Q: What is the starting design, and how does it sit on its target?

A: It is a nanobody against the bacterial small ribosomal subunit protein bS20. Every structure and outcome here comes from computation, not measurement.

Target: MAKRIKSGLKRRRQNEVRRNRNRAVRTRVRNAIKVLRAAITSGDAGQVKELLPRTVSVIEGGVRKGVFQRNTASRYKSRLTVQANAVLQPKQS

Starting nanobody: QVQLVETGGGLVQPGGSLRLSCTASGFTDSIDPMTWYRQAPGKQRELVAVIFTSDGETNYTDSVRGRFTISRDNTKNMVYLQMNSLKPEDTAVYYCNVNADSSWGQGTQVTVSS

Backbone model:
Amino acid sequence: MAKRIKSGLKRRRQNEVRRNRNRAVRTRVRNAIKVLRAAITSGDAGQVKELLPRTVSVIEGGVRKGVFQRNTASRYKSRLTVQANAVLQPKQS
Amino acid sequence: QVQLVETGGGLVQPGGSLRLSCTASGFTDSIDPMTWYRQAPGKQRELVAVIFTSDGETNYTDSVRGRFTISRDNTKNMVYLQMNSLKPEDTAVYYCNVNADSSWGQGTQVTVSS
Repeated sequence: MAKRIKSGLKRRRQNEVRRNRNRAVRTRVRNAIKVLRAAITSGDAGQVKELLPRTVSVIEGGVRKGVFQRNTASRYKSRLTVQANAVLQPKQS
Repeated sequence: QVQLVETGGGLVQPGGSLRLSCTASGFTDSIDPMTWYRQAPGKQRELVAVIFTSDGETNYTDSVRGRFTISRDNTKNMVYLQMNSLKPEDTAVYYCNVNADSSWGQGTQVTVSS
């Protein structure tokens, strides 16, 4: 009984540590995406050109750390790249 | 509770300089990247400058590139914006932001007028 309770407390503390690190990684990814989207919304091609590869790298880091599923990350990267390219490579009608 | 306090704004003549400071407190999450935004009357808030805390890489909107410098205190959650060669179009309320979900602070007014 005491060993089971002691093991459960250790497991709960380790879960809290892991949960906090995962939240920090998710926050960093969300921050990077928000910044890139702000540049896209303003139409600032210079900012978008530099921020897009950095944001993709941050999203990839979230996948490697197990915070995002690969499919979810791929959808974000695809949509952000399309939105960014509209600013970087505007087409005439 | 997350708090963002912007200071250093004021009234300056064209060509003048100001240094903005931002103190971020109450964060337990990542504050990377750190950013400055501005909002001029009647306009949408726009991204001005970015600094990534991991490697110090910076990014600027084209209209301020070469005139503004974003920096951070390596030992604290503080971010700065050095603004040189100020122009009337730089007139705005300037906001820092260090977390995508945070409320905005009150900002600091920068007015560039002769």

Numbering runs sequentially along each chain, not by an antibody scheme. The nanobody lies against a helical surface rich in basic residues. Its Asp29 and Asp32 in CDR1 form salt bridges with target Arg23 and Arg28, Asp55 and Glu57 in CDR2 with target Arg54, and Asp101 in CDR3 with target Arg30. Nanobody Thr35, Leu47 and Val50 gather around target Val35, while framework Arg65 pairs with target Glu50.

Q: What happens in the first round, with D29Y and A100V in the nanobody?

A: The pair is predicted to diminish binding. Asp29 originally pairs with target Arg23 and rests on Thr27, while Ala100 lies against target Asn31 and Lys34, with backbone hydrogen bonds to both. The variant cannot be placed reliably, so its contacts are unknown, and neither mutation can be singled out.

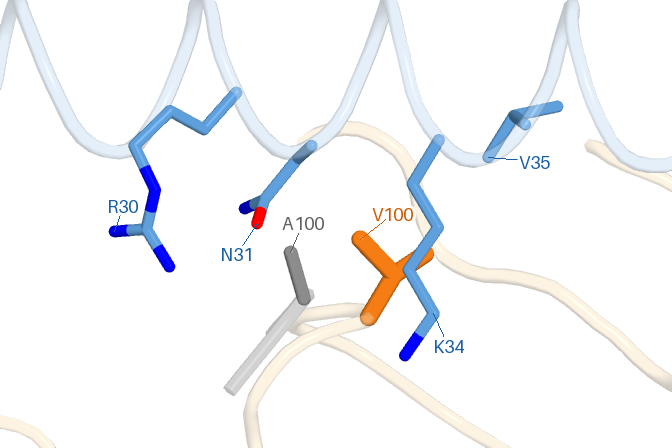
A100V is overlaid on the earlier pose, with the old side chain gray, the new one orange, and target Arg30, Asn31, Lys34 and Val35 blue. Only one of the repeated predictions is pictured each time, with dashes for its possible hydrogen bonds; the description keeps to bonds found in a majority of the models.

Q: How about D29G with D101H?

A: Predicted affinity is much lower. These mutations remove the carboxylates facing target Arg23 and Arg30, and no dependable pose emerges. Losing two salt bridges is a plausible cause, though their shares cannot be separated.

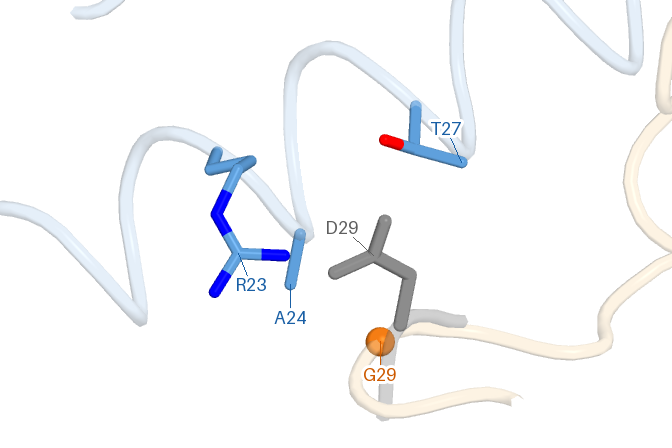
D29G is overlaid on the earlier pose near target Arg23, Ala24 and Thr27.

Q: And D29S with F52I?

A: This is expected to hurt badly. Serine lacks the charge that pairs with target Arg23, and isoleucine replaces a CDR2 ring that lies against target Leu51 and Arg54. Either could matter, and the new arrangement is too uncertain to tell.

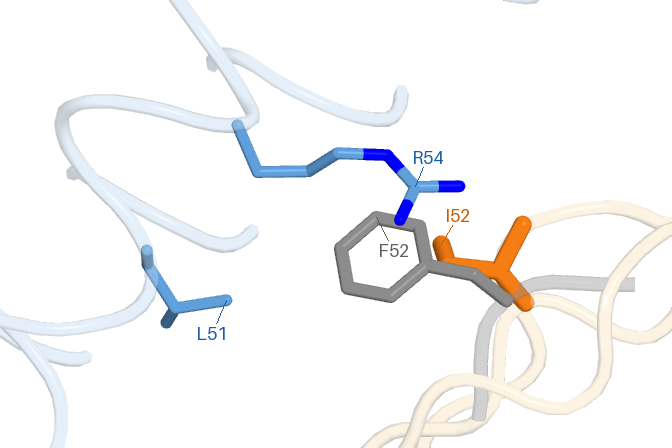
F52I is overlaid on the earlier pose beside target Leu51 and Arg54.

Q: What do D29I and D101R do together?

A: They are predicted to diminish binding sharply, leaving no trustworthy pose. Isoleucine cannot form a salt bridge with target Arg23, and Arg101 would bring a positive charge toward target Arg30, which might turn attraction into repulsion.

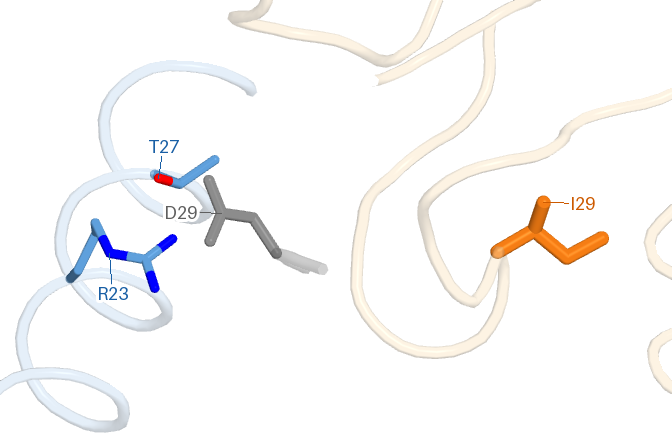
D29I is overlaid on the earlier pose next to target Arg23 and Thr27.

Q: What about D29E with T35R?

A: Predicted affinity falls a long way. Glutamate keeps the charge facing target Arg23 but has a longer reach. Arginine puts a large, charged group where the small CDR1 Thr35 touches target Val35. With the placement unresolved, either could be responsible.

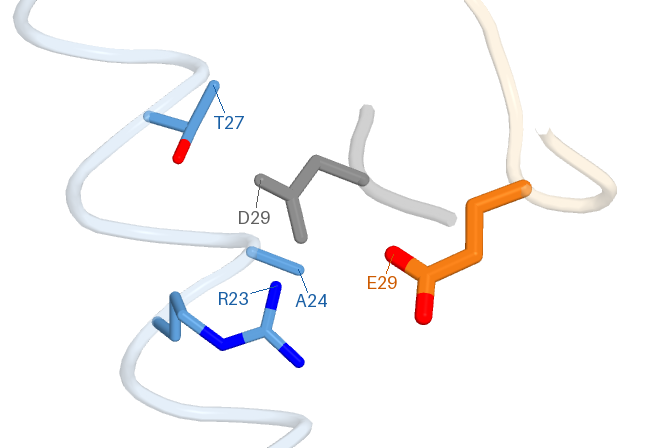
D29E is overlaid on the earlier pose near target Arg23, Ala24 and Thr27.

Q: How does D101T fare alone?

A: It is expected to hurt greatly. Threonine cannot reproduce the salt bridge to target Arg30, and the nanobody no longer settles convincingly. All three variants lacking Asp101 fare poorly, suggesting that its negative charge helps anchor CDR3.

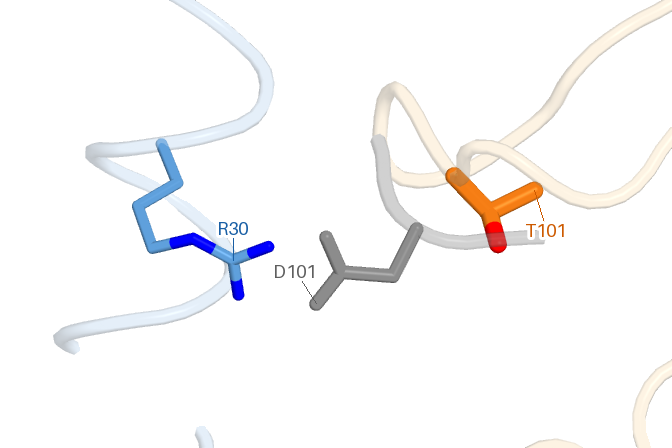
D101T is overlaid on the earlier pose by target Arg30.

Q: And D29R alone?

A: Predicted affinity is far lower, and the pose is unreliable. A residue that pairs with target Arg23 and touches Thr27 becomes long and positive, so repulsion is a reasonable inference. This round does not establish that only aspartate can fit there.

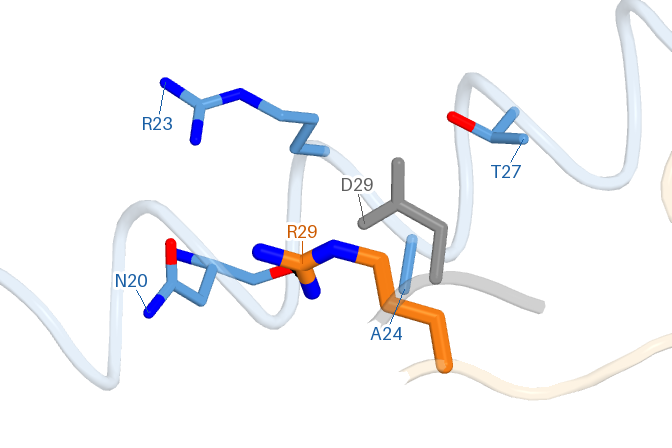
D29R is shown with target Asn20, Arg23, Ala24 and Thr27.

Q: What does F52Y do?

A: It is predicted to boost binding, and becomes the running best. Phe52 touches target Leu51 and Arg54, whereas Tyr52 keeps only Arg54. Nanobody Asp29 also loses its packing against target Thr27, and nanobody Asn59 its packing against target Gln47. A ring with a polar hydroxyl may suit an arginine neighbor, but the contacts do not explain the gain.

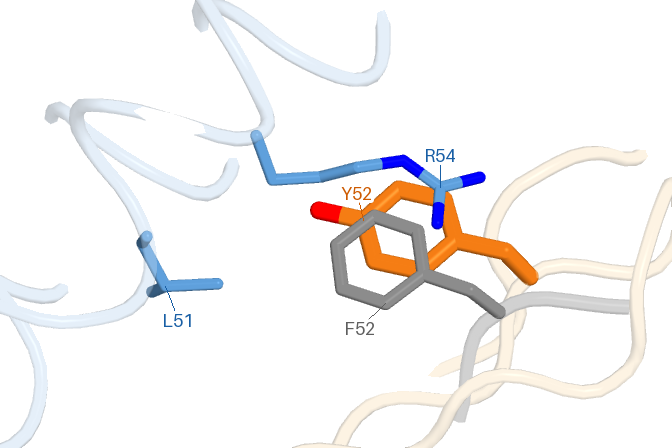
F52Y is shown beside target Leu51 and Arg54.

Q: With Tyr52 carried forward, what comes of P33F and T53I?

A: Together they are expected to hurt. In CDR1, Phe33 keeps the proline's contact with target Asn31 and adds Val35, while CDR2 position 53 makes no lasting contact before or after. However, hydrogen bonds vanish between the nanobody's Asp32 and target Asn31, and between its Ser54 and target Arg54. Framework Tyr37 also leaves target Ala38. The added bulk may shift the loops, though neither mutation is tested alone.

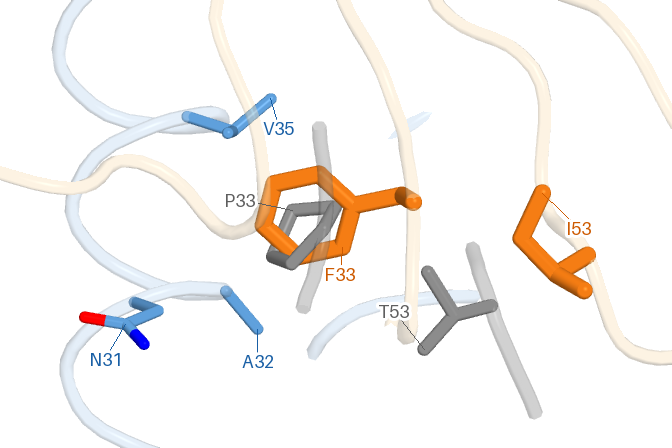
The P33F and T53I variant is shown with target Asn31, Ala32 and Val35.

Q: What about D55I in CDR2?

A: Predicted affinity is much higher, making this the running best. Asp55 forms a salt bridge with target Arg54, while Ile55 nestles against Arg54, Ser57 and Val58. Covering the valine and the arginine's hydrocarbon stem probably outweighs an exposed charge pair.

The wider interface adjusts too. Nanobody Asp29 regains target Thr27, Pro33 reaches target Ala32, and Thr58 gains a backbone hydrogen bond with target Arg54. Meanwhile, nanobody Tyr37 loses target Ala38, and nanobody Ser54 and Thr61 lose hydrogen bonds to target Arg54 and Asp44, respectively.

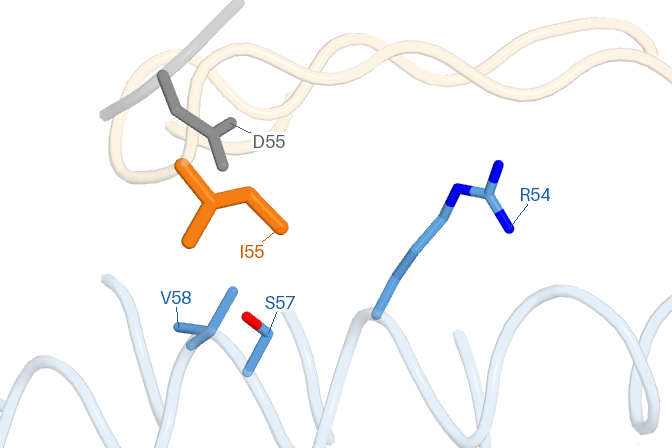
D55I is shown with target Arg54, Ser57 and Val58, with the old nanobody overlaid on the new pose.

Q: On the design carrying Tyr52 and Ile55, how does V50L fare?

A: It is predicted to diminish binding severely. Val50 in CDR2 only grazes target Leu51, yet the leucine variant has no credible placement. So light a contact explains little, but the longer side chain may crowd the interface or disturb the nanobody's own packing.

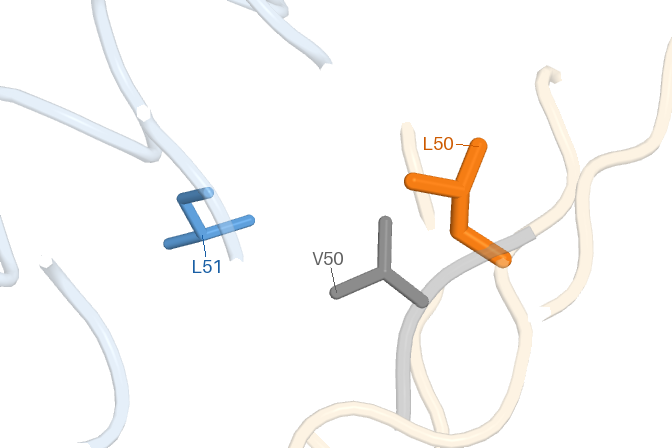
V50L is shown near target Leu51.

Q: What happens with D29P and N59F?

A: The pair is expected to help, and joins the running best. By now nanobody Asp29 has no salt bridge, instead touching target Arg23 and Thr27 and hydrogen bonding to the latter. Pro29 keeps both packing contacts without that bond. In CDR2, Asn59 hydrogen bonds to target Gln47 and touches Arg54, whereas Phe59 spreads across Gln47, Glu50 and Leu51. Nanobody Ser30 also gains contact with target Arg28, and Thr61 a hydrogen bond to target Gln47.

Proline may steady CDR1, and the aromatic ring may cover nonpolar surface better, but the credit cannot be divided.

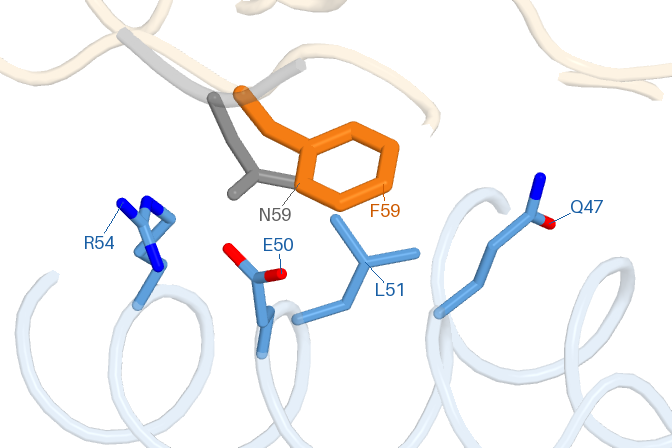
N59F is shown with target Gln47, Glu50, Leu51 and Arg54.

Q: With those kept, what does S54G do?

A: Predicted affinity is lower. Ser54 in CDR2 rests against target Arg28, and glycine holds no steady contact. CDR1 loosens as well, with Pro29 leaving target Arg23 and Thr27, and Ser30 leaving target Ala24. This small side chain may help seat both loops.

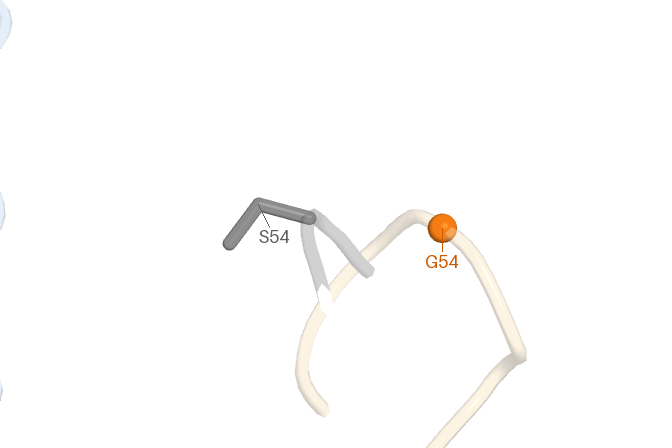
S54G is shown with the old nanobody overlaid on the new pose and no target residue close enough to draw.

Q: How about S30N with T35K?

A: They are expected to hurt considerably, and the pose becomes uncertain. Nanobody Ser30 fits against target Ala24, Thr27 and Arg28, with a backbone hydrogen bond to Asn31, so asparagine may be too large. Lysine, like arginine earlier, would put a long positive side chain by target Val35. Neither mutation is isolated, so both explanations are tentative.

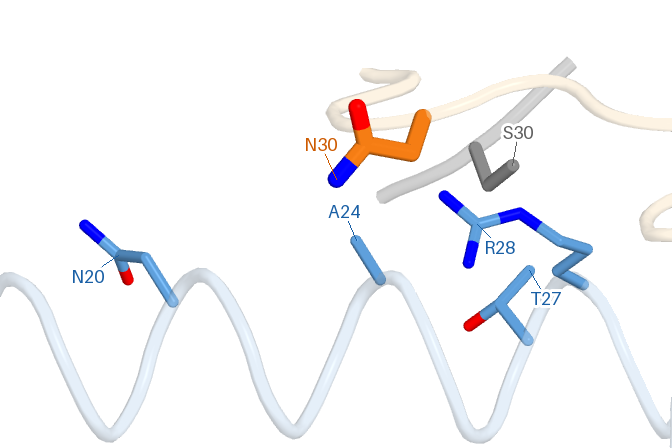
S30N is overlaid on the earlier pose near target Asn20, Ala24, Thr27 and Arg28.

Q: What does A100V do by itself?

A: Predicted affinity is about the same, so the running best stands. Nanobody Ala100 now just brushes target Ala38, and valine makes fuller contact to no evident benefit. That does not settle its role in the first round, when this position sat differently.

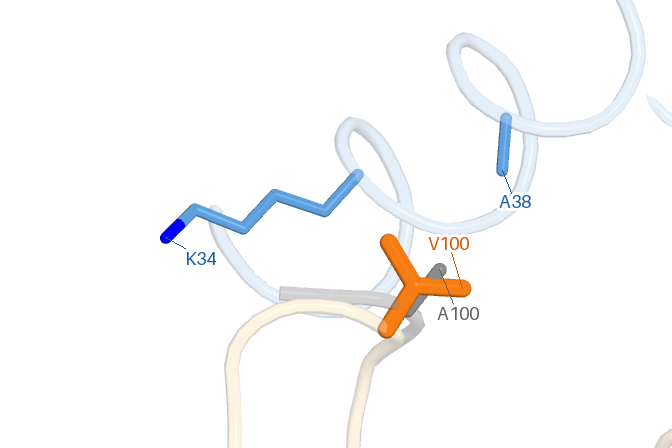
A100V is shown with target Lys34 and Ala38.

Q: And T58E?

A: It is expected to make little difference, and is not kept. Both Thr58 and Glu58 in CDR2 hydrogen bond to target Arg54 through the backbone, which probably explains the tolerance. The new charge finds no salt bridge, and nanobody Glu57 stops packing against target Arg54.

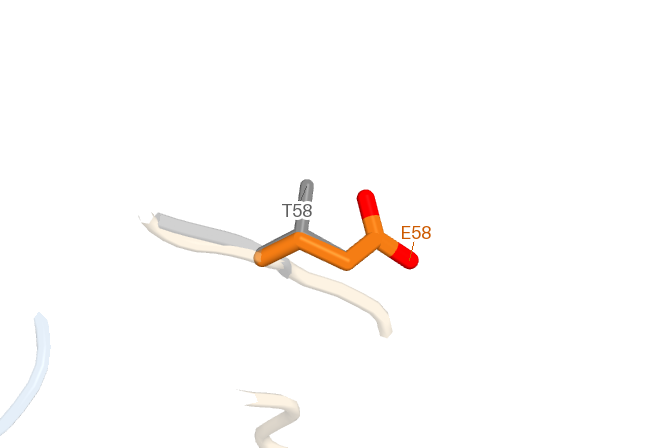
T58E is shown with no target residue close enough to draw.

Q: Which design comes out best overall?

A: The one carrying D29P, F52Y, D55I and N59F. Its predicted affinity is far higher than the starting design's, and its interface is modelled with confidence.

Final nanobody: QVQLVETGGGLVQPGGSLRLSCTASGFTPSIDPMTWYRQAPGKQRELVAVIYTSIGETFYTDSVRGRFTISRDNTKNMVYLQMNSLKPEDTAVYYCNVNADSSWGQGTQVTVSS

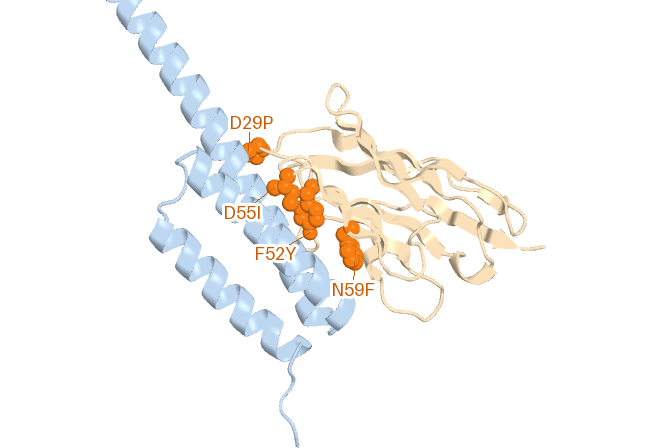
The whole final complex is shown with the target pale blue, the nanobody pale orange, and side chains that differ from the start as orange spheres.

Q: What does this target want from a binder?

A: The predictions favor nonpolar and aromatic cover on the helical stretch from target Gln47 to Val58. The clearest case is nanobody Ile55 against target Arg54, Ser57 and Val58. Tyr52 also lies against target Arg54, and Phe59, tested only alongside Pro29, covers target Leu51.

They also favor keeping selected charge pairs: nanobody Asp32 with target Arg28, Glu57 with target Arg54, Arg65 with target Glu50, and Asp101 with target Lys34, its partner in the final pose. Of these, only Asp101 is probed directly. Compact side chains appear to suit nanobody positions 29, 30, 33, 35 and 50, and serine is preferred to glycine at 54.

The predictions argue against removing the charge at nanobody position 101, enlarging Val50 or placing arginine at 29, and less conclusively against long positive residues at 35. Even on this basic target, they favor some acidic residues but not all, since the largest predicted gain trades a salt bridge for hydrophobic packing.